Binding a charged helix and an open strand on a UPF0102 protein

A surface that mixes charges with nonpolar groups is hard to bind, because covering the nonpolar parts also strips water from their polar neighbours. The bacterial UPF0102 protein IAD18_04675 poses this problem at a site where a helix rich in lysine and glutamate lies beside a strand with backbone groups free to pair.

The target sequence is: MAKHNIFGKKGEEAAFEVLLKNGYLIRDRNWRCGKYEIDIVAEKNNRIIIVEVKTRKEHVPDISQVITRAKIRHLIAAGNAYLSFFRLSNEIQFDVILITGEDENDFTVEHIPDAFMAPLQTYGQSSNL

The starting design, an 83-residue minibinder, is: MELTLEELIERARELLEEEDILGQPVAFRVGERRLYARAYADPDNDDPDEVTYALYLEEEDEDSSESRPRVRYRRIGDLRVRR

This is the structural model for those sequences.
Amino acid sequence: MAKHNIFGKKGEEAAFEVLLKNGYLIRDRNWRCGKYEIDIVAEKNNRIIIVEVKTRKEHVPDISQVITRAKIRHLIAAGNAYLSFFRLSNEIQFDVILITGEDENDFTVEHIPDAFMAPLQTYGQSSNL
Amino acid sequence: MELTLEELIERARELLEEEDILGQPVAFRVGERRLYARAYADPDNDDPDEVTYALYLEEEDEDSSESRPRVRYRRIGDLRVRR
Repeated sequence: MAKHNIFGKKGEEAAFEVLLKNGYLIRDRNWRCGKYEIDIVAEKNNRIIIVEVKTRKEHVPDISQVITRAKIRHLIAAGNAYLSFFRLSNEIQFDVILITGEDENDFTVEHIPDAFMAPLQTYGQSSNL
Repeated sequence: MELTLEELIERARELLEEEDILGQPVAFRVGERRLYARAYADPDNDDPDEVTYALYLEEEDEDSSESRPRVRYRRIGDLRVRR
């Protein structure tokens, strides 16, 4: 049986609605700049929020199995590019939306806010003590 | 008194006809039920003045939590709306 997700782009539309319900203001969808791509850029509580949408056929409880370290680094760079492009000084946050289902007829959307952080900012706050 | 599935869909159609949202997903209530409508390209719909929606019942998943909220979408029908 095929294991690929057959409703990937359609799943992003459901992610959009979940973000709105959770009080997010949507800034951009499918933002591209050079090699950088961001699925959804949102804003809440004066933070710029970079949202990655992942679609899977089966639920995967461990976030490390959903998004690779290489993708995390890429998203952090893309988020910094977004801030520079628009000359924004906001704090930045990274969320993951995981969509799980066989197809578009019955699926679950899980919102994982603050799924990972930029390592340099975290180390700066912690390692000075 | 419970609404039938057909009554639920028809009331959803009426609400979507009032929305000034071109092909955008819409979440709304009909009675006590939460619904989500997603526009899609129906190959059998040639009318440029109609939008086809997949209509879903929105349910909170049993495993949902405040730190990782989960929502289940179950498709209950399709409808065409004139714009």

All structures and effects on binding described here come from computation, not experiment. Each round edits the binder and is compared with the baseline, the best design so far.

Round 1 makes V26H+Y73V. Val26 only grazes target Glu17, whereas Tyr73 lies against target Val18, Phe107 and Val109 and pairs its backbone with Phe107. The variant scores below the baseline. It has no reliable modelled placement on the target, but a plausible cause is that valine fills less of the nonpolar patch than a ring does.

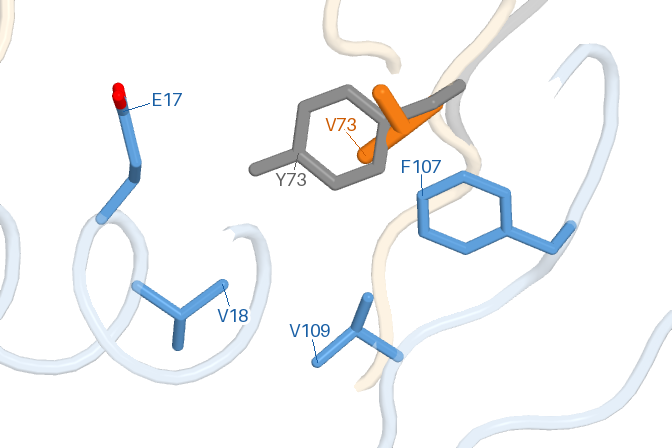
Y73V near target Glu17, Val18, Phe107 and Val109, with the old side chain gray, the new one orange and the target's residues blue. Here and below, any dashes link polar atoms that lie close in one sampled model; some don't hold up in repeat predictions, and the text doesn't count them.

Round 2 tries P69H+V71H. Pro69 rests on target His111 and shares a backbone hydrogen bond with it, while the backbone of Val71 bonds to that of target Val109. The pair is predicted to be strongly deleterious. No dependable complex emerges. The larger, polar histidines may disturb the strand pairing, although their effects cannot be separated.

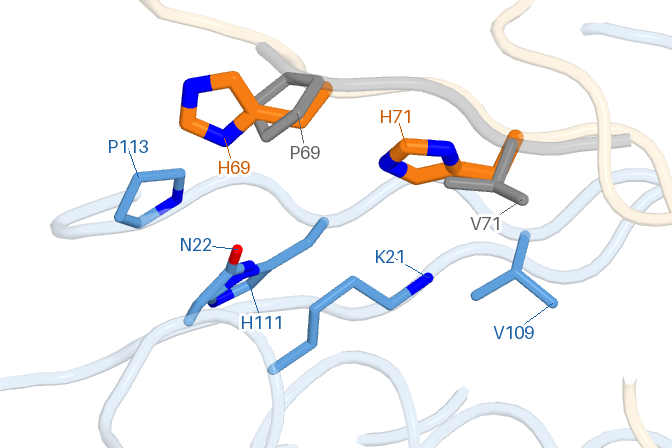
P69H+V71H beside target Lys21, Asn22, Val109, His111 and Pro113.

In round 3, Q24E+A27V changes a loop glutamine with no lasting target contact and an alanine that touches target Glu17. The result is predicted to be neutral, so the baseline stands. Glu24 finds no steady partner and Val27 meets the same glutamate, which suggests that the added charge and bulk go unused.

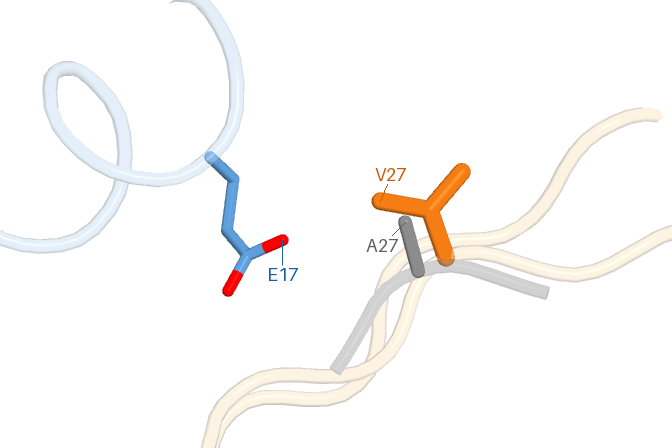
A27V next to target Glu17.

Round 4 introduces Y56L+R72M. Tyr56 leans on target Phe107 and hydrogen-bonds to the backbone of target Glu104, and Arg72 forms a salt bridge with target Asp106. This design falls far below the baseline, and its position on the target is uncertain. Leucine has no hydroxyl and methionine no charge, so either lost polar interaction could contribute.

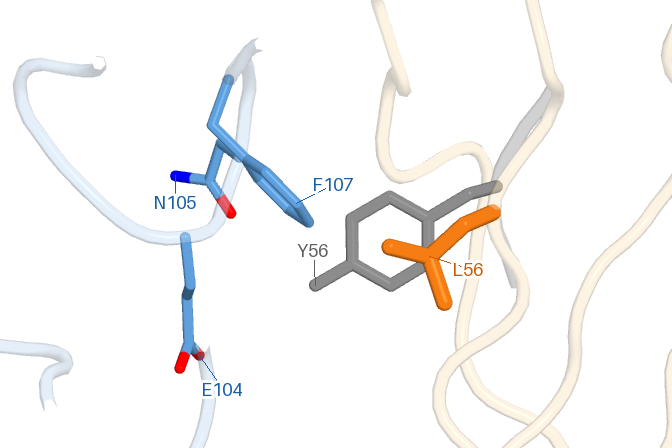
Y56L, overlaid on the earlier design's pose, with target Glu104, Asn105 and Phe107.

Round 5 makes the single edit R68Q, in a loop where the arginine pairs with target Glu110 and lies along target Ile112. The edit is predicted to be strongly deleterious. No binding arrangement is clearly defined. Glutamine, being shorter, uncharged and still polar, may give up the salt bridge without offering useful nonpolar contact in exchange.

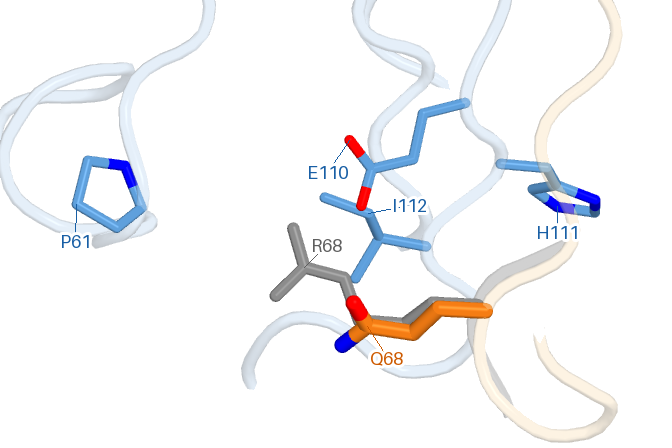
R68Q among target Pro61, Glu110, His111 and Ile112.

Round 6, P69W+R74N, replaces the proline against target His111 and an arginine that just brushes target Asn105 and Asp106. It scores far below the baseline and yields no trustworthy contacts. Since Arg74 is peripheral, suspicion falls on exchanging a compact, rigid proline for bulky tryptophan, though that edit is not tested alone.

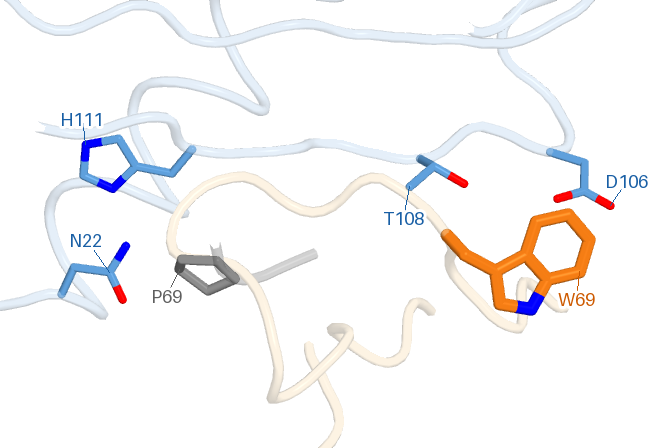
P69W, superimposed on the earlier design's pose, near target Asn22, Asp106, Thr108 and His111.

Round 7 combines R38K+V71S. Arg38 lies across target Lys10 and Glu13, close to the lysine's like charge, and makes a salt bridge with target Glu104. Val71 pairs with target Val109. Together the edits are predicted to be strongly deleterious, leaving the complex poorly defined. Lysine keeps the charge, while serine favors strands less than valine does, so a loosened pairing strand is one possible explanation.

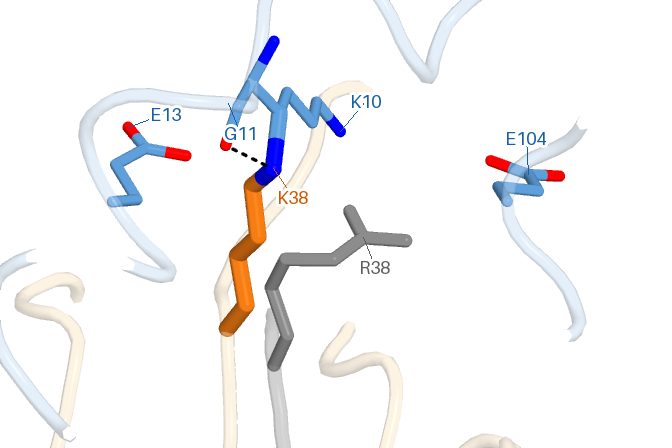
R38K with target Lys10, Gly11, Glu13 and Glu104.

Round 8 removes two hydroxyl groups through Y36F+Y73F. Tyr36 sits on target Ala14 and Glu17 and hydrogen-bonds to the Ala14 backbone. Tyr73 covers target Val18, Phe107 and Val109. The variant scores far above the baseline, and both edits are carried forward.

Phe36 gives up the hydrogen bond but adds contact with target Glu13. Phe73 keeps its predecessor's contacts and also reaches target Ala14 and Glu17. Nearby, binder Arg34 gains a salt bridge with target Glu17 and touches target Lys21, although binder Glu58 now sits near the like charge of Glu17. A hydroxyl is costly to bury unless it is well paired, so the plain rings probably settle more easily against the helix. The credit belongs to the two edits jointly.

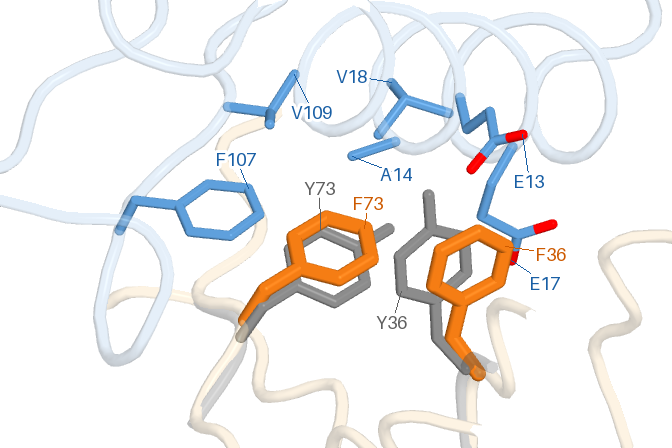
Y36F+Y73F against target Glu13, Ala14, Glu17, Val18, Phe107 and Val109.

Round 9 applies R72P+R75N to this new baseline. Arg72 pairs with target Asp106, and Arg75 pairs with target Glu104 while holding target Asn105 through packing and hydrogen bonds. The combination is predicted to be strongly deleterious, with no reliable bound structure. Neither replacement can form a salt bridge, and proline, which lacks a backbone NH, may also distort the strand.

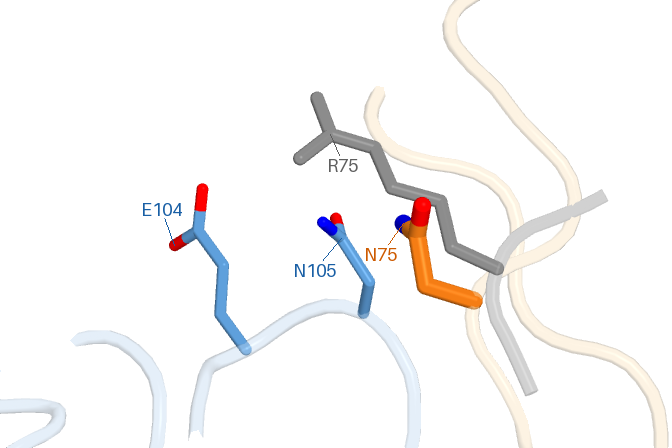
R75N, placed on the earlier design's pose, beside target Glu104 and Asn105.

Round 10 tests A41P+R70V. Ala41 is in a loop without steady target contact, and Arg70 stretches over target His59, Thr108 and Glu110. The design scores below the baseline. Val70 touches only Glu110, and Pro41 has no steady partner. Binder Arg38 takes over the salt bridge to target Glu17 from binder Arg34, which also leaves target Lys21. Either the reduced coverage or a shift caused by the proline could be responsible.

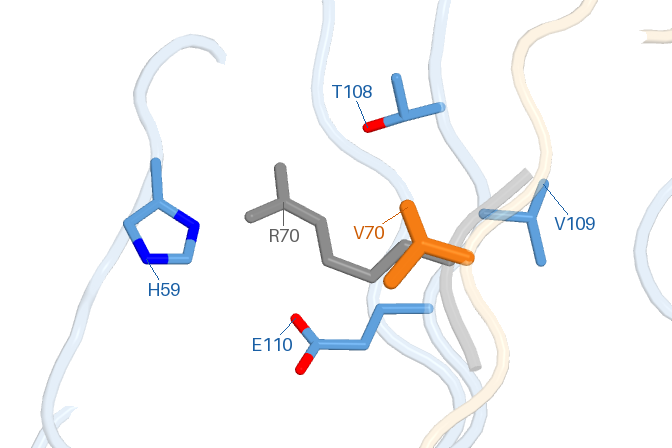
R70V facing target His59, Thr108, Val109 and Glu110.

In round 11, R74K+R75Y alters the peripheral Arg74 and its neighbour, which engages target Glu104 and Asn105. These edits are predicted to be deleterious. Lys74 remains marginal. Tyr75 keeps the backbone bond and packing with Asn105 but loses the other hydrogen bond and the salt bridge, and binder Arg38 also loses its bridge to Glu104. This acidic target loop seems to suit arginine at binder position 75 better than a neutral ring.

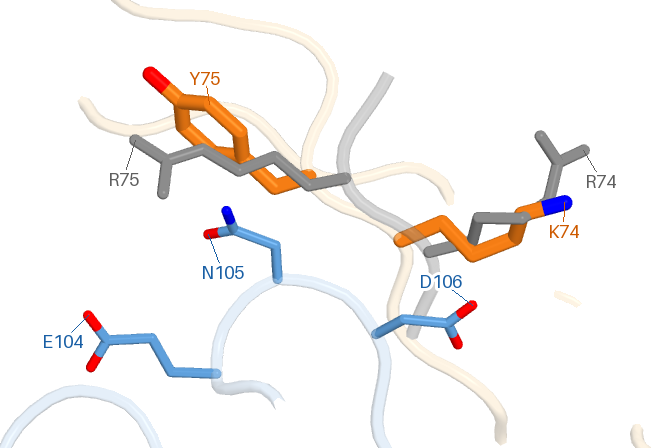
R74K+R75Y alongside target Glu104, Asn105 and Asp106.

Round 12 makes R68L+P69L, where the arginine meets target Glu110 and Ile112 and the proline meets target His111. The variant lands far below the baseline and cannot be placed with confidence. Losing a charge and a backbone restraint together may unsettle this loop. As before, Pro69 changes only in company, so its own share is uncertain.

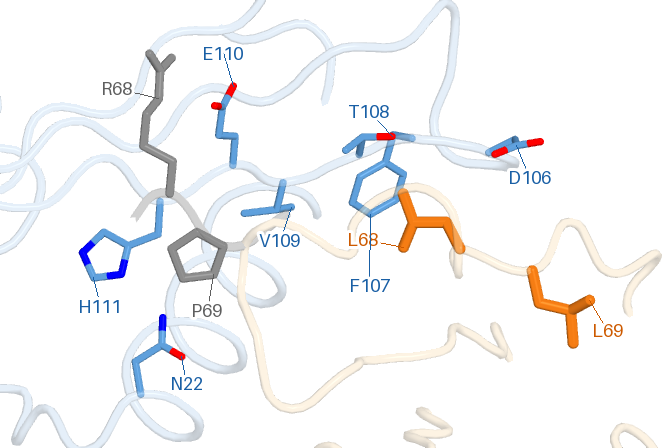
R68L+P69L, overlaid on the earlier design's pose, with target Asn22 and the strand from Asp106 to His111.

Round 13 tries R68I+R70Q. Both arginines contact target Glu110, with Arg68 also on target Ile112 and Arg70 on target His59 and Thr108. The pair is predicted to be deleterious. Ile68 lies against Glu110 and Ile112 without a salt bridge, Gln70 reaches only Glu110, and binder Pro69 lets go of target His111. A new salt bridge from binder Glu60 to target Lys21 apparently does not make up the difference.

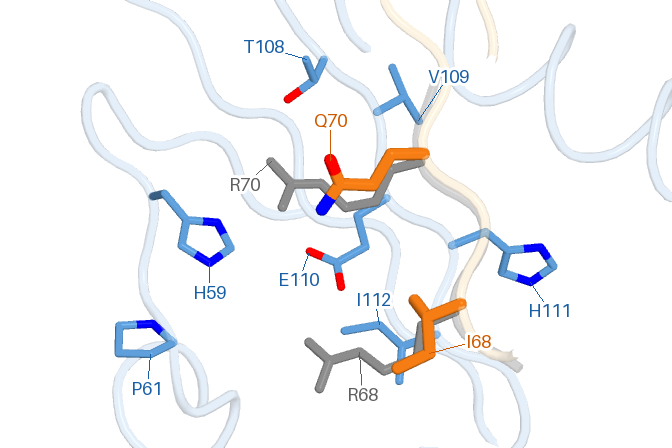
R68I+R70Q near target His59, Pro61 and the strand from Thr108 to Ile112.

Round 14 edits residues facing the helix with R34M+E58D. Arg34 pairs with target Glu17 and Glu58 with target Lys21, and each also touches the other's partner. The design scores far below the baseline. Met34 contacts both target residues but carries no charge, while Asp58 keeps the bridge to Lys21. Binder Phe36 and Phe73 both lose contact with Glu17, which suggests that the long, charged pair helps seat the rings on the helix.

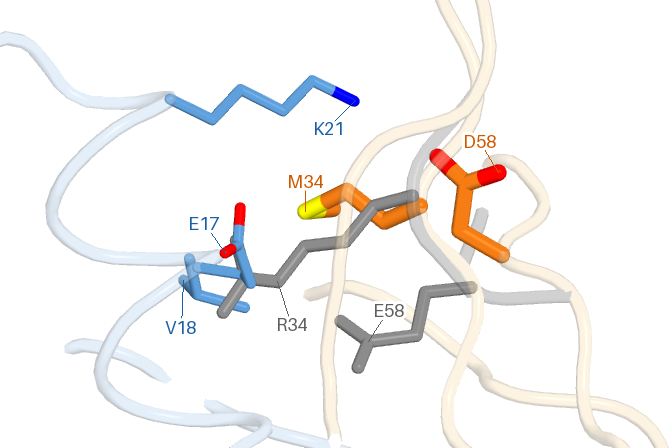
R34M+E58D at target Glu17, Val18 and Lys21, with the old binder superimposed on the new pose.

Round 15 makes R38V alone, replacing the arginine that lies over target Lys10 and Glu13 and bridges to target Glu104. The edit is predicted to be beneficial and joins the baseline.

Val38 retains both helix contacts and gives up the salt bridge. Around it, the backbone of binder Ala39 gains a hydrogen bond to target Lys9, and binder Tyr40 and Ala54 come against target Lys10. A short, uncharged residue that favors strands probably lets the sheet approach these lysines more closely. A salt bridge can thus be worth less than the fit its side chain obstructs.

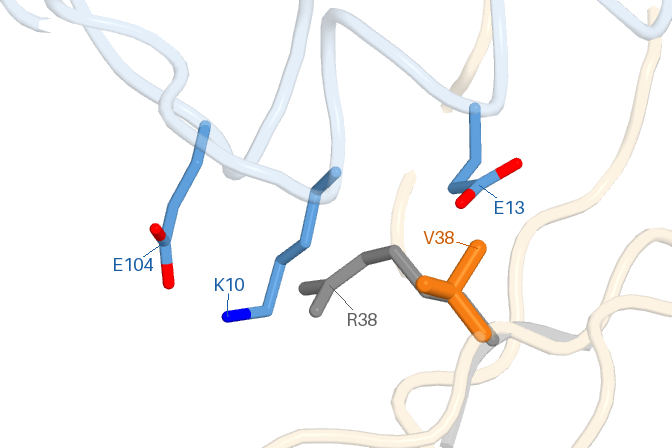
R38V beside target Lys10, Glu13 and Glu104.

Round 16 introduces R68P, again removing the arginine that contacts target Glu110 and Ile112. It scores about level with the baseline and is not kept. Pro68 instead touches target Asn22, His111 and Pro113, while binder Pro69 loses its hold on His111. The salt bridge is therefore dispensable in this background, perhaps because proline supplies nonpolar contact that glutamine would not. The baseline has also changed since round 5, which limits that comparison.

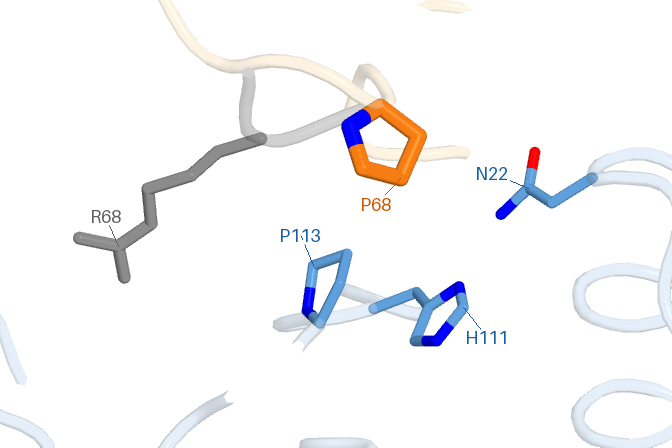
R68P with target Asn22, His111 and Pro113, the old binder overlaid on the new pose.

In round 17, R29V+R70V replaces an arginine with no persistent target contact and the one spanning target His59, Thr108 and Glu110. The edits are predicted to be neutral, and the baseline is unchanged. Val29 has no steady partner, Val70 keeps Thr108 and Glu110, and binder Arg72 also reaches Thr108. This tolerance hints that A41P contributes to the loss in round 10, although both the companion edit and the baseline differ.

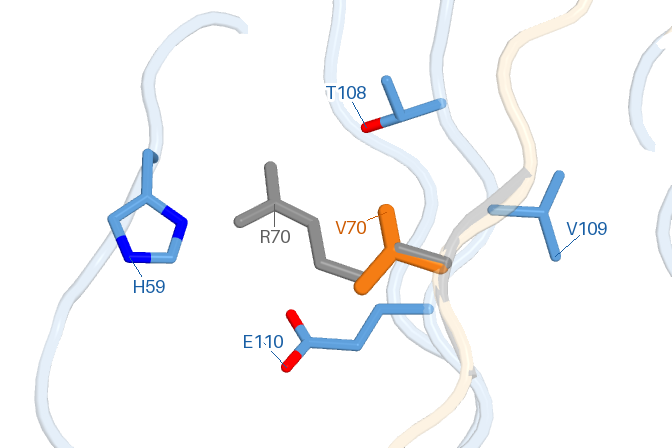
R70V shown against target His59, Thr108, Val109 and Glu110.

Round 18 combines A39D+R68W. Ala39 bonds through its backbone to target Lys9, and Arg68 engages target Glu110 and Ile112. The variant scores about the same as the baseline and is set aside. Asp39 keeps the backbone bond and adds a salt bridge to Lys9. Trp68 rests on target Ile112 and Pro113, but the bridge to Glu110 is gone, as are the contacts between binder Pro69 and target His111. Gains and losses may simply cancel.

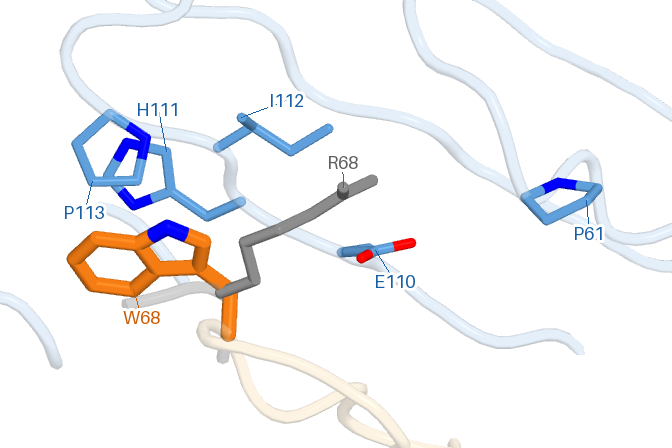
R68W among target Pro61, Glu110, His111, Ile112 and Pro113.

The best design overall is that of round 15, which carries Y36F+R38V+Y73F and scores far above the start, with a confidently predicted interface.

Its sequence is: MELTLEELIERARELLEEEDILGQPVAFRVGERRLFAVAYADPDNDDPDEVTYALYLEEEDEDSSESRPRVRFRRIGDLRVRR

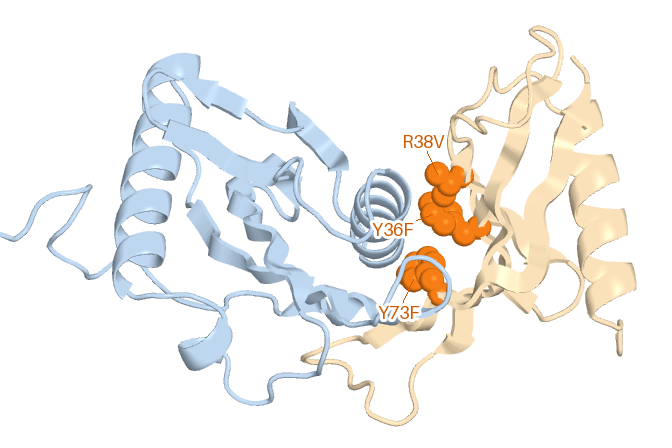
The whole final complex, with the target pale blue, the binder pale orange and the side chains changed by Y36F+R38V+Y73F as orange spheres.

For this target, the predictions favor a paired strand beside a close-fitting nonpolar centre, ringed by complementary charges. Binder Pro69, Val71, Phe73 and Arg75 supply backbone bonds to target His111, Val109, Phe107 and Asn105. Phenylalanines at binder positions 36 and 73, taken together, suit the helix around target Ala14 better than tyrosines, and compact valine at binder position 38 suits the neighbourhood of target Lys10 better than arginine.

Around that centre, the predictions favor keeping binder Arg34 and Glu58 opposite target Glu17 and Lys21, binder Arg72 and Arg75 opposite target Asp106 and Glu104, and binder Tyr56 against target Phe107, although this evidence comes from paired edits. Binder positions 68 and 70 accept some nonpolar replacements in the best design, without predicted gain. The changes to avoid are glutamine at binder position 68 and combinations that shrink the central aromatic residues, remove the surrounding charge pairs, replace Pro69, or put proline or serine into the pairing strand.